The target is a bacterial lysozyme, with this sequence: MRLDDLGKQFIKDEEGLVLTAYLCPASVWTIGYGNTYYLDNSKVKKGDKITKEQAVKLFESKLGFYENTVSKNIKVELNQNKFNALVSFCYNVGASAFLSSTLLKKVNVNADDELIAKEFSKWIYAKGKVLPVLQARRKREIKLFIR

The starting design is a 94-residue minibinder: QKEEDLEILRSLLDGGDAATVIERMMILQAEAIRIIDMLHKGDDEESLEKAQKKLAKLAKILEKKWSEVYKLSDKAEKEKVFEELVNEVVELLQ

In silico complex, binder last:
Amino acid sequence: MRLDDLGKQFIKDEEGLVLTAYLCPASVWTIGYGNTYYLDNSKVKKGDKITKEQAVKLFESKLGFYENTVSKNIKVELNQNKFNALVSFCYNVGASAFLSSTLLKKVNVNADDELIAKEFSKWIYAKGKVLPVLQARRKREIKLFIR
Amino acid sequence: QKEEDLEILRSLLDGGDAATVIERMMILQAEAIRIIDMLHKGDDEESLEKAQKKLAKLAKILEKKWSEVYKLSDKAEKEKVFEELVNEVVELLQ
Repeated sequence: MRLDDLGKQFIKDEEGLVLTAYLCPASVWTIGYGNTYYLDNSKVKKGDKITKEQAVKLFESKLGFYENTVSKNIKVELNQNKFNALVSFCYNVGASAFLSSTLLKKVNVNADDELIAKEFSKWIYAKGKVLPVLQARRKREIKLFIR
Repeated sequence: QKEEDLEILRSLLDGGDAATVIERMMILQAEAIRIIDMLHKGDDEESLEKAQKKLAKLAKILEKKWSEVYKLSDKAEKEKVFEELVNEVVELLQ
């Protein structure tokens, strides 16, 4: 399966679009929808600018990895909204965390949507404390999944 | 929605026992970018230009605050810089 336009836009809205490079930790420069490398594997540098069209191309190339991770590891039929929500989750938490998650296990046994929503809701912690920013993102992903 | 988003940003000030200043700065940065993009959502070049102008201001604030935090070793001093950052970001978003 692949993301549809709704799923792509959902992730774009969660990431936000930045056309001038901005600094992240460890002296890493970031641009577009969270890209630290260009298509040719060169690093983003201070002062770099790209167009919206270039940002979308970078985003779509980055998405392919997460779409494949979800598609290859889902063992049940999903509607498009459920697939979109799982790719957003995988994009946010990373492929390794997604693949080892109880969320994935419950999806693959056709658990009820309410049980799967509870698994999304568990990904709201940093060091044992709830972060409202993460909680808000999980709620938006749950809403998409159940849609 | 804007006021709820701003309250969520302010809540990061209370997270010092759960997450380091660096971790909370990363979360603040990501959420501020999302909020600015959503505030100026539109299909036209004017909406895009408004969003990118605010993002350029945010990028300058963040670069300065990252520089300040990396020079500090004291937790209380880092927390002070983070408080200043949250206030500047919230003000930028209003």

All structures and binding outcomes described here are computational predictions, and none has been measured.

Trial 1 makes the replacement Gln52→Met in the binder's third helix. The glutamine hydrogen-bonds to the backbone of target Leu17 and Leu19 and rests against the latter. Computed binding goes down sharply, and the starting design remains the incumbent. The variant has no reliable bound pose, so its contacts cannot be read. Methionine is similar in length to glutamine but has no amide, which suggests that the backbone hydrogen bonds matter here.

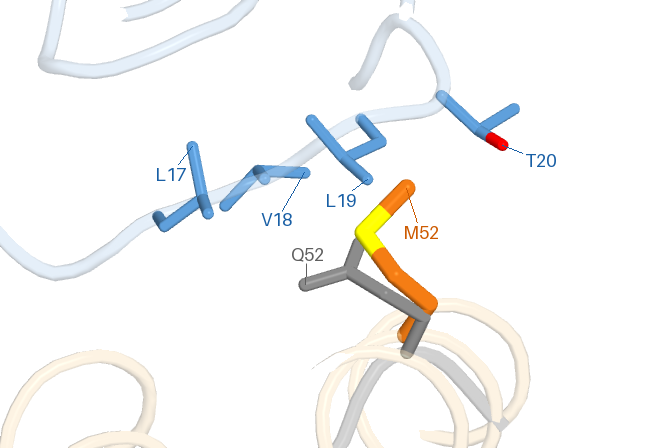
Gln52→Met is laid onto the earlier design's pose, with the old side chain in gray, the new one in orange, and target Leu17, Val18, Leu19 and Thr20 in blue. In every panel, a dashed line is a polar contact in that particular model; the text follows the consensus of the predictions, so the two can differ.

Trial 2 is Asp37→Asn in the binder's second helix, where the aspartate touches target Gly16 and lies near the negative charge of target Asp13. The replacement is expected to help, and the variant becomes the incumbent. Asn37 still touches target Gly16 and now meets target Leu17, hydrogen-bonding to its backbone. Elsewhere, binder Ile22 and Met25 reach target Pro25, and binder Met26 reaches target Ala26. Binder Glu63 loses its salt bridge to target Lys46, and binder Tyr70 its hydrogen bond to the backbone of target Ala26. The gain probably comes from removing a repulsion and adding a hydrogen-bond donor with little change in shape.

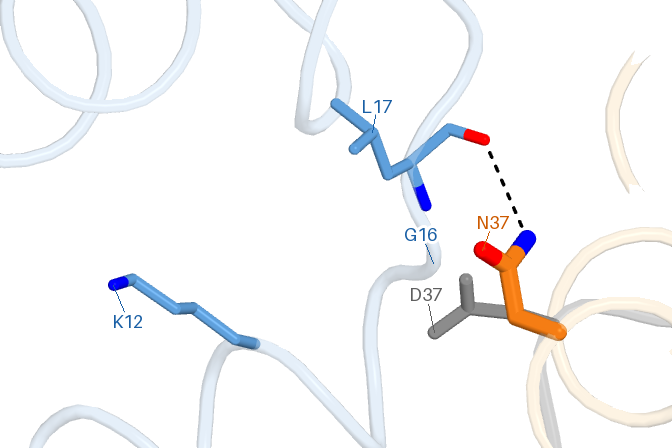
Asp37→Asn is shown with target Lys12, Gly16 and Leu17.

Trial 3 returns to binder position 52 with Gln52→Ser. In the incumbent, the glutamine bonds to the backbone of target Leu17 and Leu19 and lies against target Val18 and Leu19. Computed binding goes down, so glutamine stays. Serine only grazes target Leu19. Although polar, it seems too short to reach the backbone. Taken with the methionine result, this suggests that the position needs both length and a suitable hydrogen-bonding group.

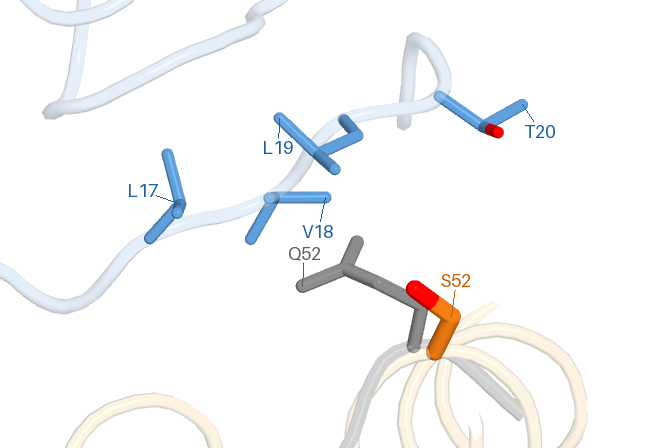
Gln52→Ser appears beside target Leu17, Val18, Leu19 and Thr20.

Trial 4 tries Ile33→Leu in the binder's second helix, where isoleucine sits against target Gly16, Val18 and Tyr22. This is expected to hurt and is not kept. Leucine retains target Val18 and Tyr22 but loses Gly16. The side chains are equal in size and both hydrophobic, so the likely cause is shape: isoleucine branches closer to the backbone, which may fit this surface better.

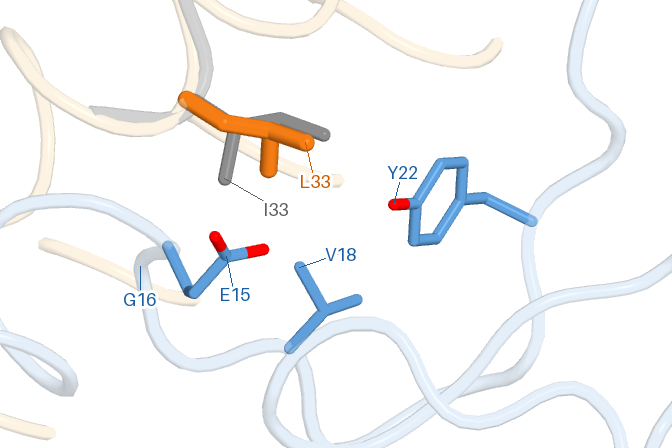
Ile33→Leu is drawn with target Glu15, Gly16, Val18 and Tyr22.

Trial 5 makes Asp43→Glu in a binder loop, at a residue with no lasting contact with the target. Computed binding holds about level, and the incumbent stands. Glutamate finds no steady partner either, so lengthening the side chain while keeping its charge presumably changes little at the interface.

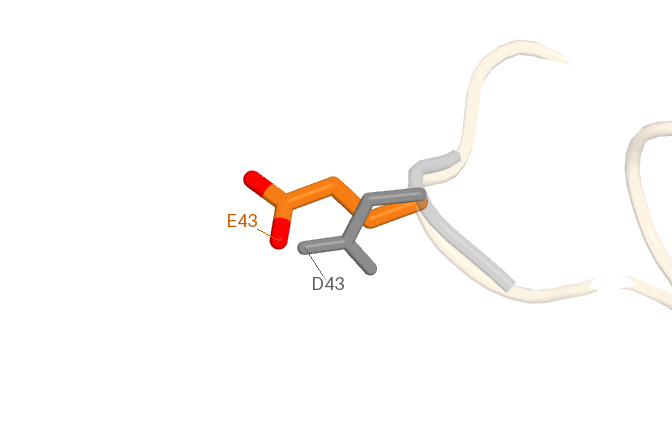
Asp43→Glu is shown with no target residue near enough to draw.

Trial 6 is Trp66→Ser in the binder's third helix, where the tryptophan lies against target Pro25. Computed binding goes up, and Ser66 joins Asn37 in the incumbent. Serine itself hardly reaches the proline. However, binder Glu63 now touches target Leu23 and binder Tyr70 hydrogen-bonds to the backbone of target Pro25, while binder Gln29 loses its bond to the backbone of target Leu23. One reading is that the bulky ring keeps neighboring residues from settling against this target loop, at a cost greater than its own contact is worth.

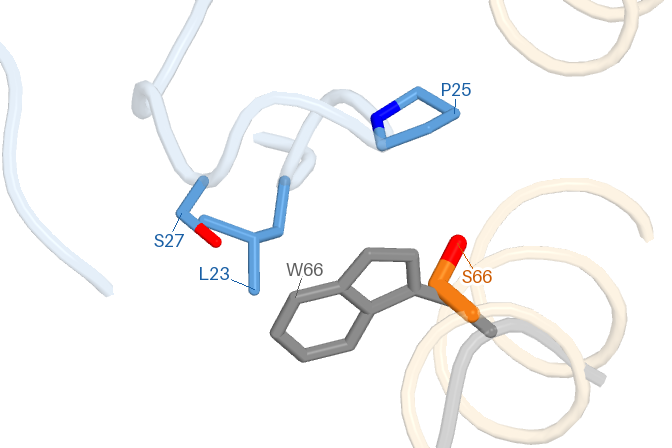
Trp66→Ser appears with target Leu23, Pro25 and Ser27.

Trial 7 introduces Leu55→Gln in the binder's third helix, at a leucine that touches target Val18. The replacement is expected to hurt, and leucine is retained. Gln55 keeps that contact and adds a hydrogen bond to the backbone of target Leu17. Meanwhile, binder Gln52 loses its bonds to the backbone of target Leu17 and Leu19, along with its contact with target Val18. The new amide appears to compete with Gln52 for the same stretch of backbone, displacing a better arrangement.

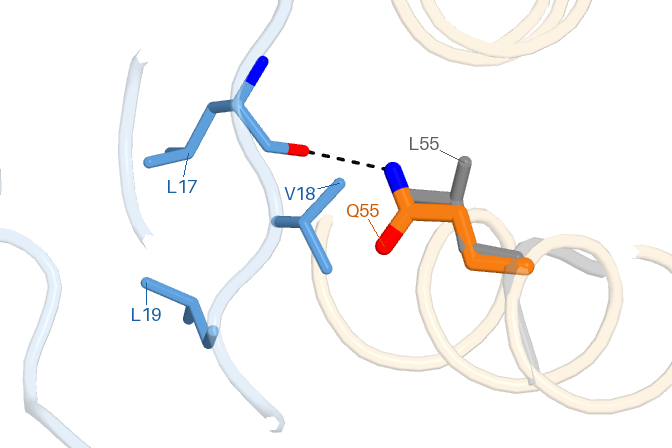
Leu55→Gln is shown beside target Leu17, Val18 and Leu19.

Trial 8 tests Ile33→Trp, at the binder isoleucine that contacts target Gly16, Val18 and Tyr22. Computed binding goes down steeply, leaving the incumbent in place. Tryptophan touches target Val18 and Tyr22 and hydrogen-bonds to the tyrosine, but like leucine it loses Gly16. Binder Gln29 also bonds to that tyrosine, while binder Met26 and Ser66 gain contact with target Cys24 and Pro25, respectively. These additions do not account for the result. The large ring probably fits poorly in a space suited to isoleucine.

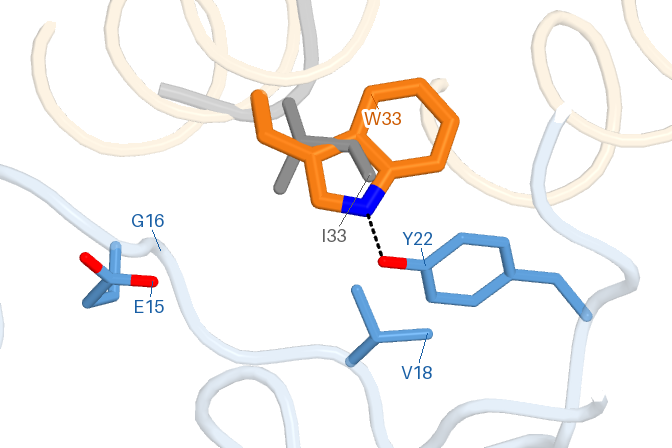
Ile33→Trp is drawn among target Glu15, Gly16, Val18 and Tyr22.

Trial 9 reverses a charge in the binder's second helix with Arg34→Glu. The arginine lies against target Glu14 and close to the positive charge of target Arg140. This is expected to hurt greatly, and arginine stays. No dependable pose emerges to show new contacts. A plausible explanation is that glutamate brings negative charge too near target Glu14 and Asp13, outweighing any benefit near target Arg140.

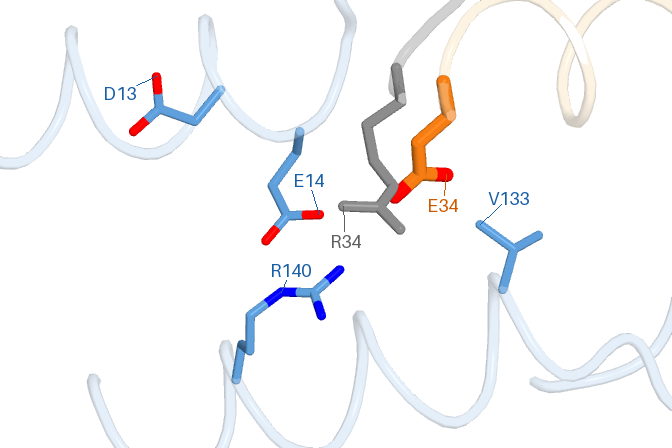
Arg34→Glu appears with target Asp13, Glu14, Val133 and Arg140.

Trial 10 makes Ile27→Trp in the binder's second helix, where isoleucine touches target Val133. Computed binding is essentially unchanged, and the replacement is not carried forward. Tryptophan leaves that valine and meets target Ala126 and Leu131 instead. It seems to exchange one hydrophobic patch for another of similar value.

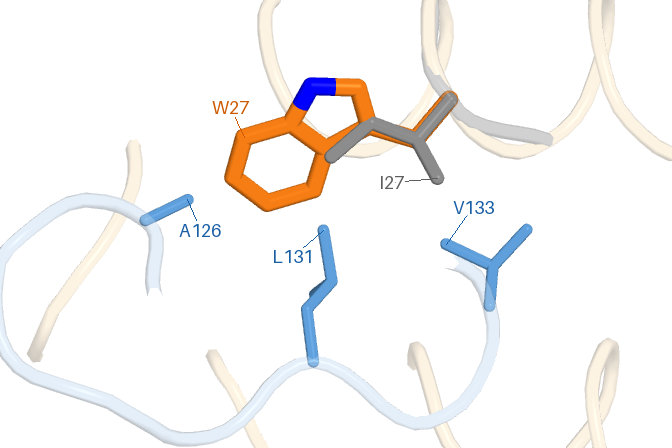
Ile27→Trp is shown with target Ala126, Leu131 and Val133.

Trial 11 is Ala19→Leu in a binder loop, where the alanine makes no consistent contact with the target. Computed binding goes up, and the incumbent now carries this leucine alongside Asn37 and Ser66. The new side chain reaches target Ala126, Lys127 and Leu131, and binder Ser66 settles against target Pro25. Leucine probably buries nonpolar surface that alanine is too short to cover. Unlike the tryptophan at binder position 27, it reaches this patch without giving up an existing contact.

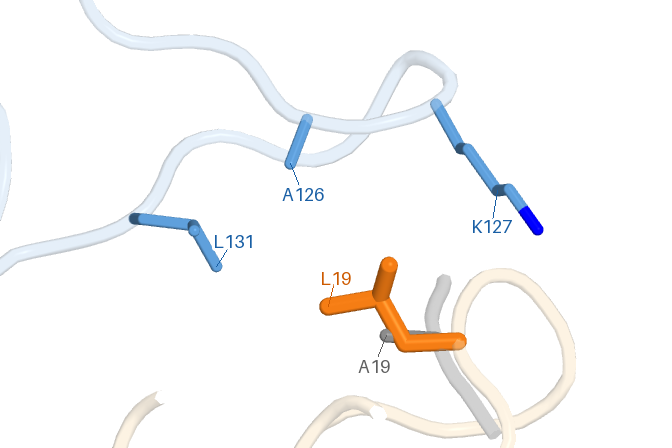
Ala19→Leu is drawn beside target Ala126, Lys127 and Leu131.

Trial 12 tries Ile22→Leu in the binder's second helix, at a residue resting on target Pro25. It is expected to make little difference, so isoleucine remains. Leucine only brushes the proline, while binder Glu23 gains close contact with target Lys127. These small shifts may offset each other, or neither may matter much.

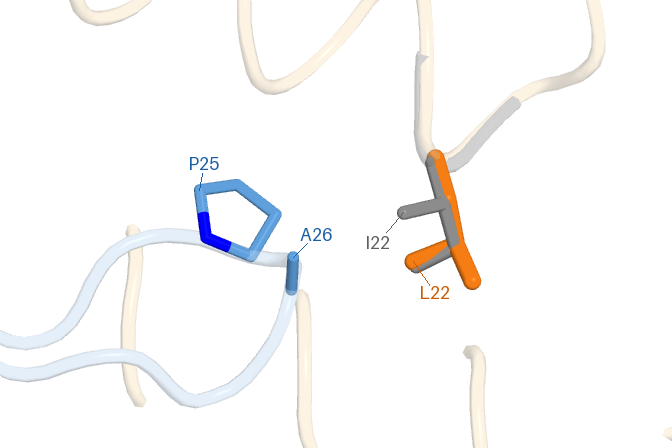
Ile22→Leu appears next to target Pro25 and Ala26.

Trial 13 introduces Met38→Glu in the binder's second helix, where methionine touches target Asp13. Computed binding stays about the same, and the incumbent is retained. Glutamate has no steady target contact, while binder Arg34 now lies against target Arg140. The methionine contact looks dispensable, and the new acid may escape repulsion by staying clear of target Asp13.

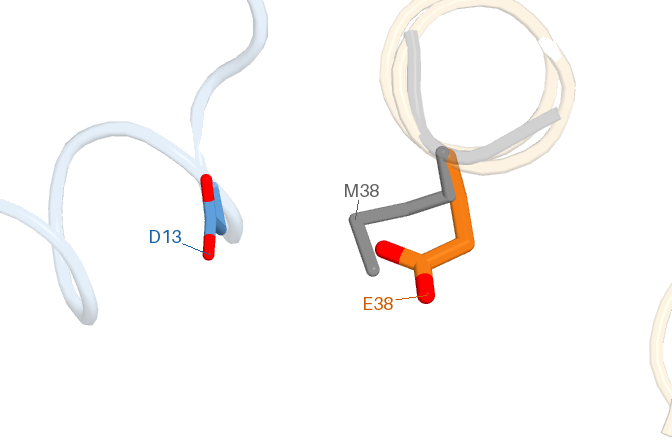
Met38→Glu is shown with target Asp13.

Trial 14 makes Met26→Ser in the binder's second helix, at a methionine that covers target Pro25 and Ala26. The replacement is expected neither to help nor to hurt appreciably, and it is not kept. Serine still touches the proline but loses the alanine, which suggests that methionine's extra reach contributes little.

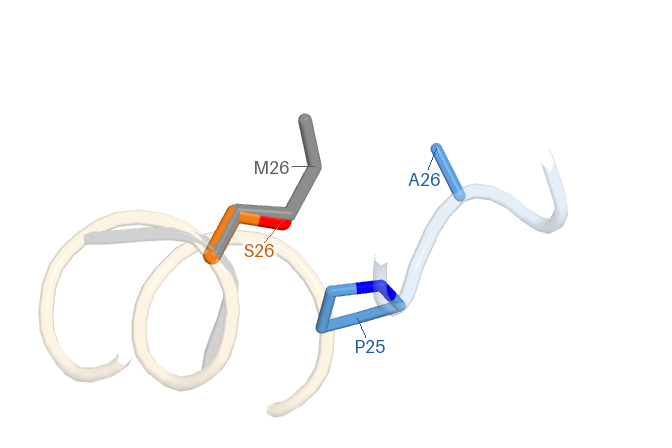
Met26→Ser is drawn with target Pro25 and Ala26.

Trial 15 is Gln29→Ala in the binder's second helix, where glutamine leans on target Tyr22. Computed binding barely moves, and the incumbent stands. Alanine touches target Pro25 instead, and binder Met26 gains target Cys24, while binder Ile22 and Ser66 lose their contact with the proline. The contacts around this target loop seem able to rearrange at little cost.

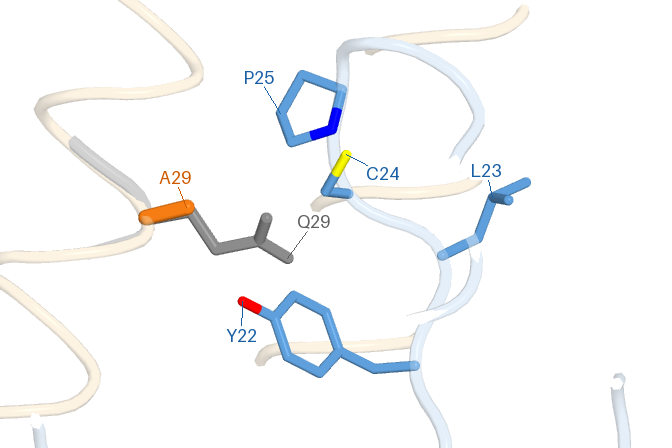
Gln29→Ala appears with target Tyr22, Leu23, Cys24 and Pro25.

The best design overall is the incumbent from trial 11, carrying Ala19→Leu/Asp37→Asn/Trp66→Ser. Its computed binding is far better than that of the starting design, and its interface is predicted with confidence. Its sequence is: QKEEDLEILRSLLDGGDALTVIERMMILQAEAIRIINMLHKGDDEESLEKAQKKLAKLAKILEKKSSEVYKLSDKAEKEKVFEELVNEVVELLQ

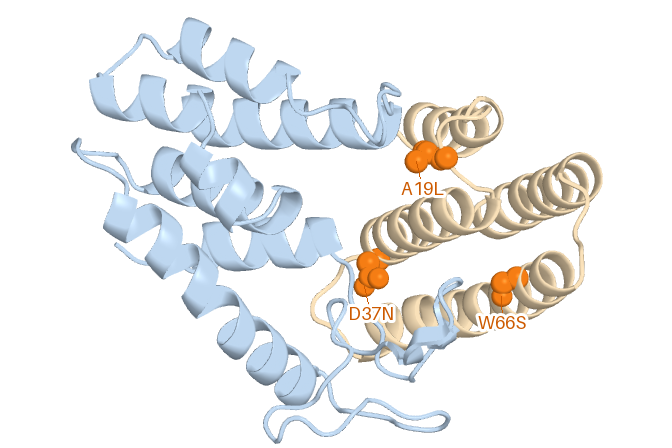
The whole final complex is shown with the target in pale blue, the binder in pale orange, and the side chains that differ from the start as orange spheres.

The predictions favor a binder that closely matches the target loop from Gly16 to Leu19. Its backbone is best served by amides at binder positions 37 and 52: asparagine in place of aspartate at 37, and glutamine at 52, where neither methionine nor serine substitutes. Beside them, binder Ile33 supplies a compact, branched hydrophobic fit against target Gly16, Val18 and Tyr22, and binder Leu55 covers target Val18 without competing for hydrogen bonds. Arginine is strongly preferred to glutamate at binder position 34, despite target Arg140 nearby.

Further out, the predictions favor leucine at binder position 19, to reach the patch around target Leu131, and a small side chain such as serine at 66, beside target Pro25. Binder positions 22, 26, 27, 29, 38 and 43 each tolerate the one replacement tried, though combinations are untested. The choices expected to hurt, and so to avoid, are acids at binder positions 34 and 37, altered branching or added bulk at 33, a large ring at 66, and changes that take the backbone hydrogen bonds away from binder Gln52.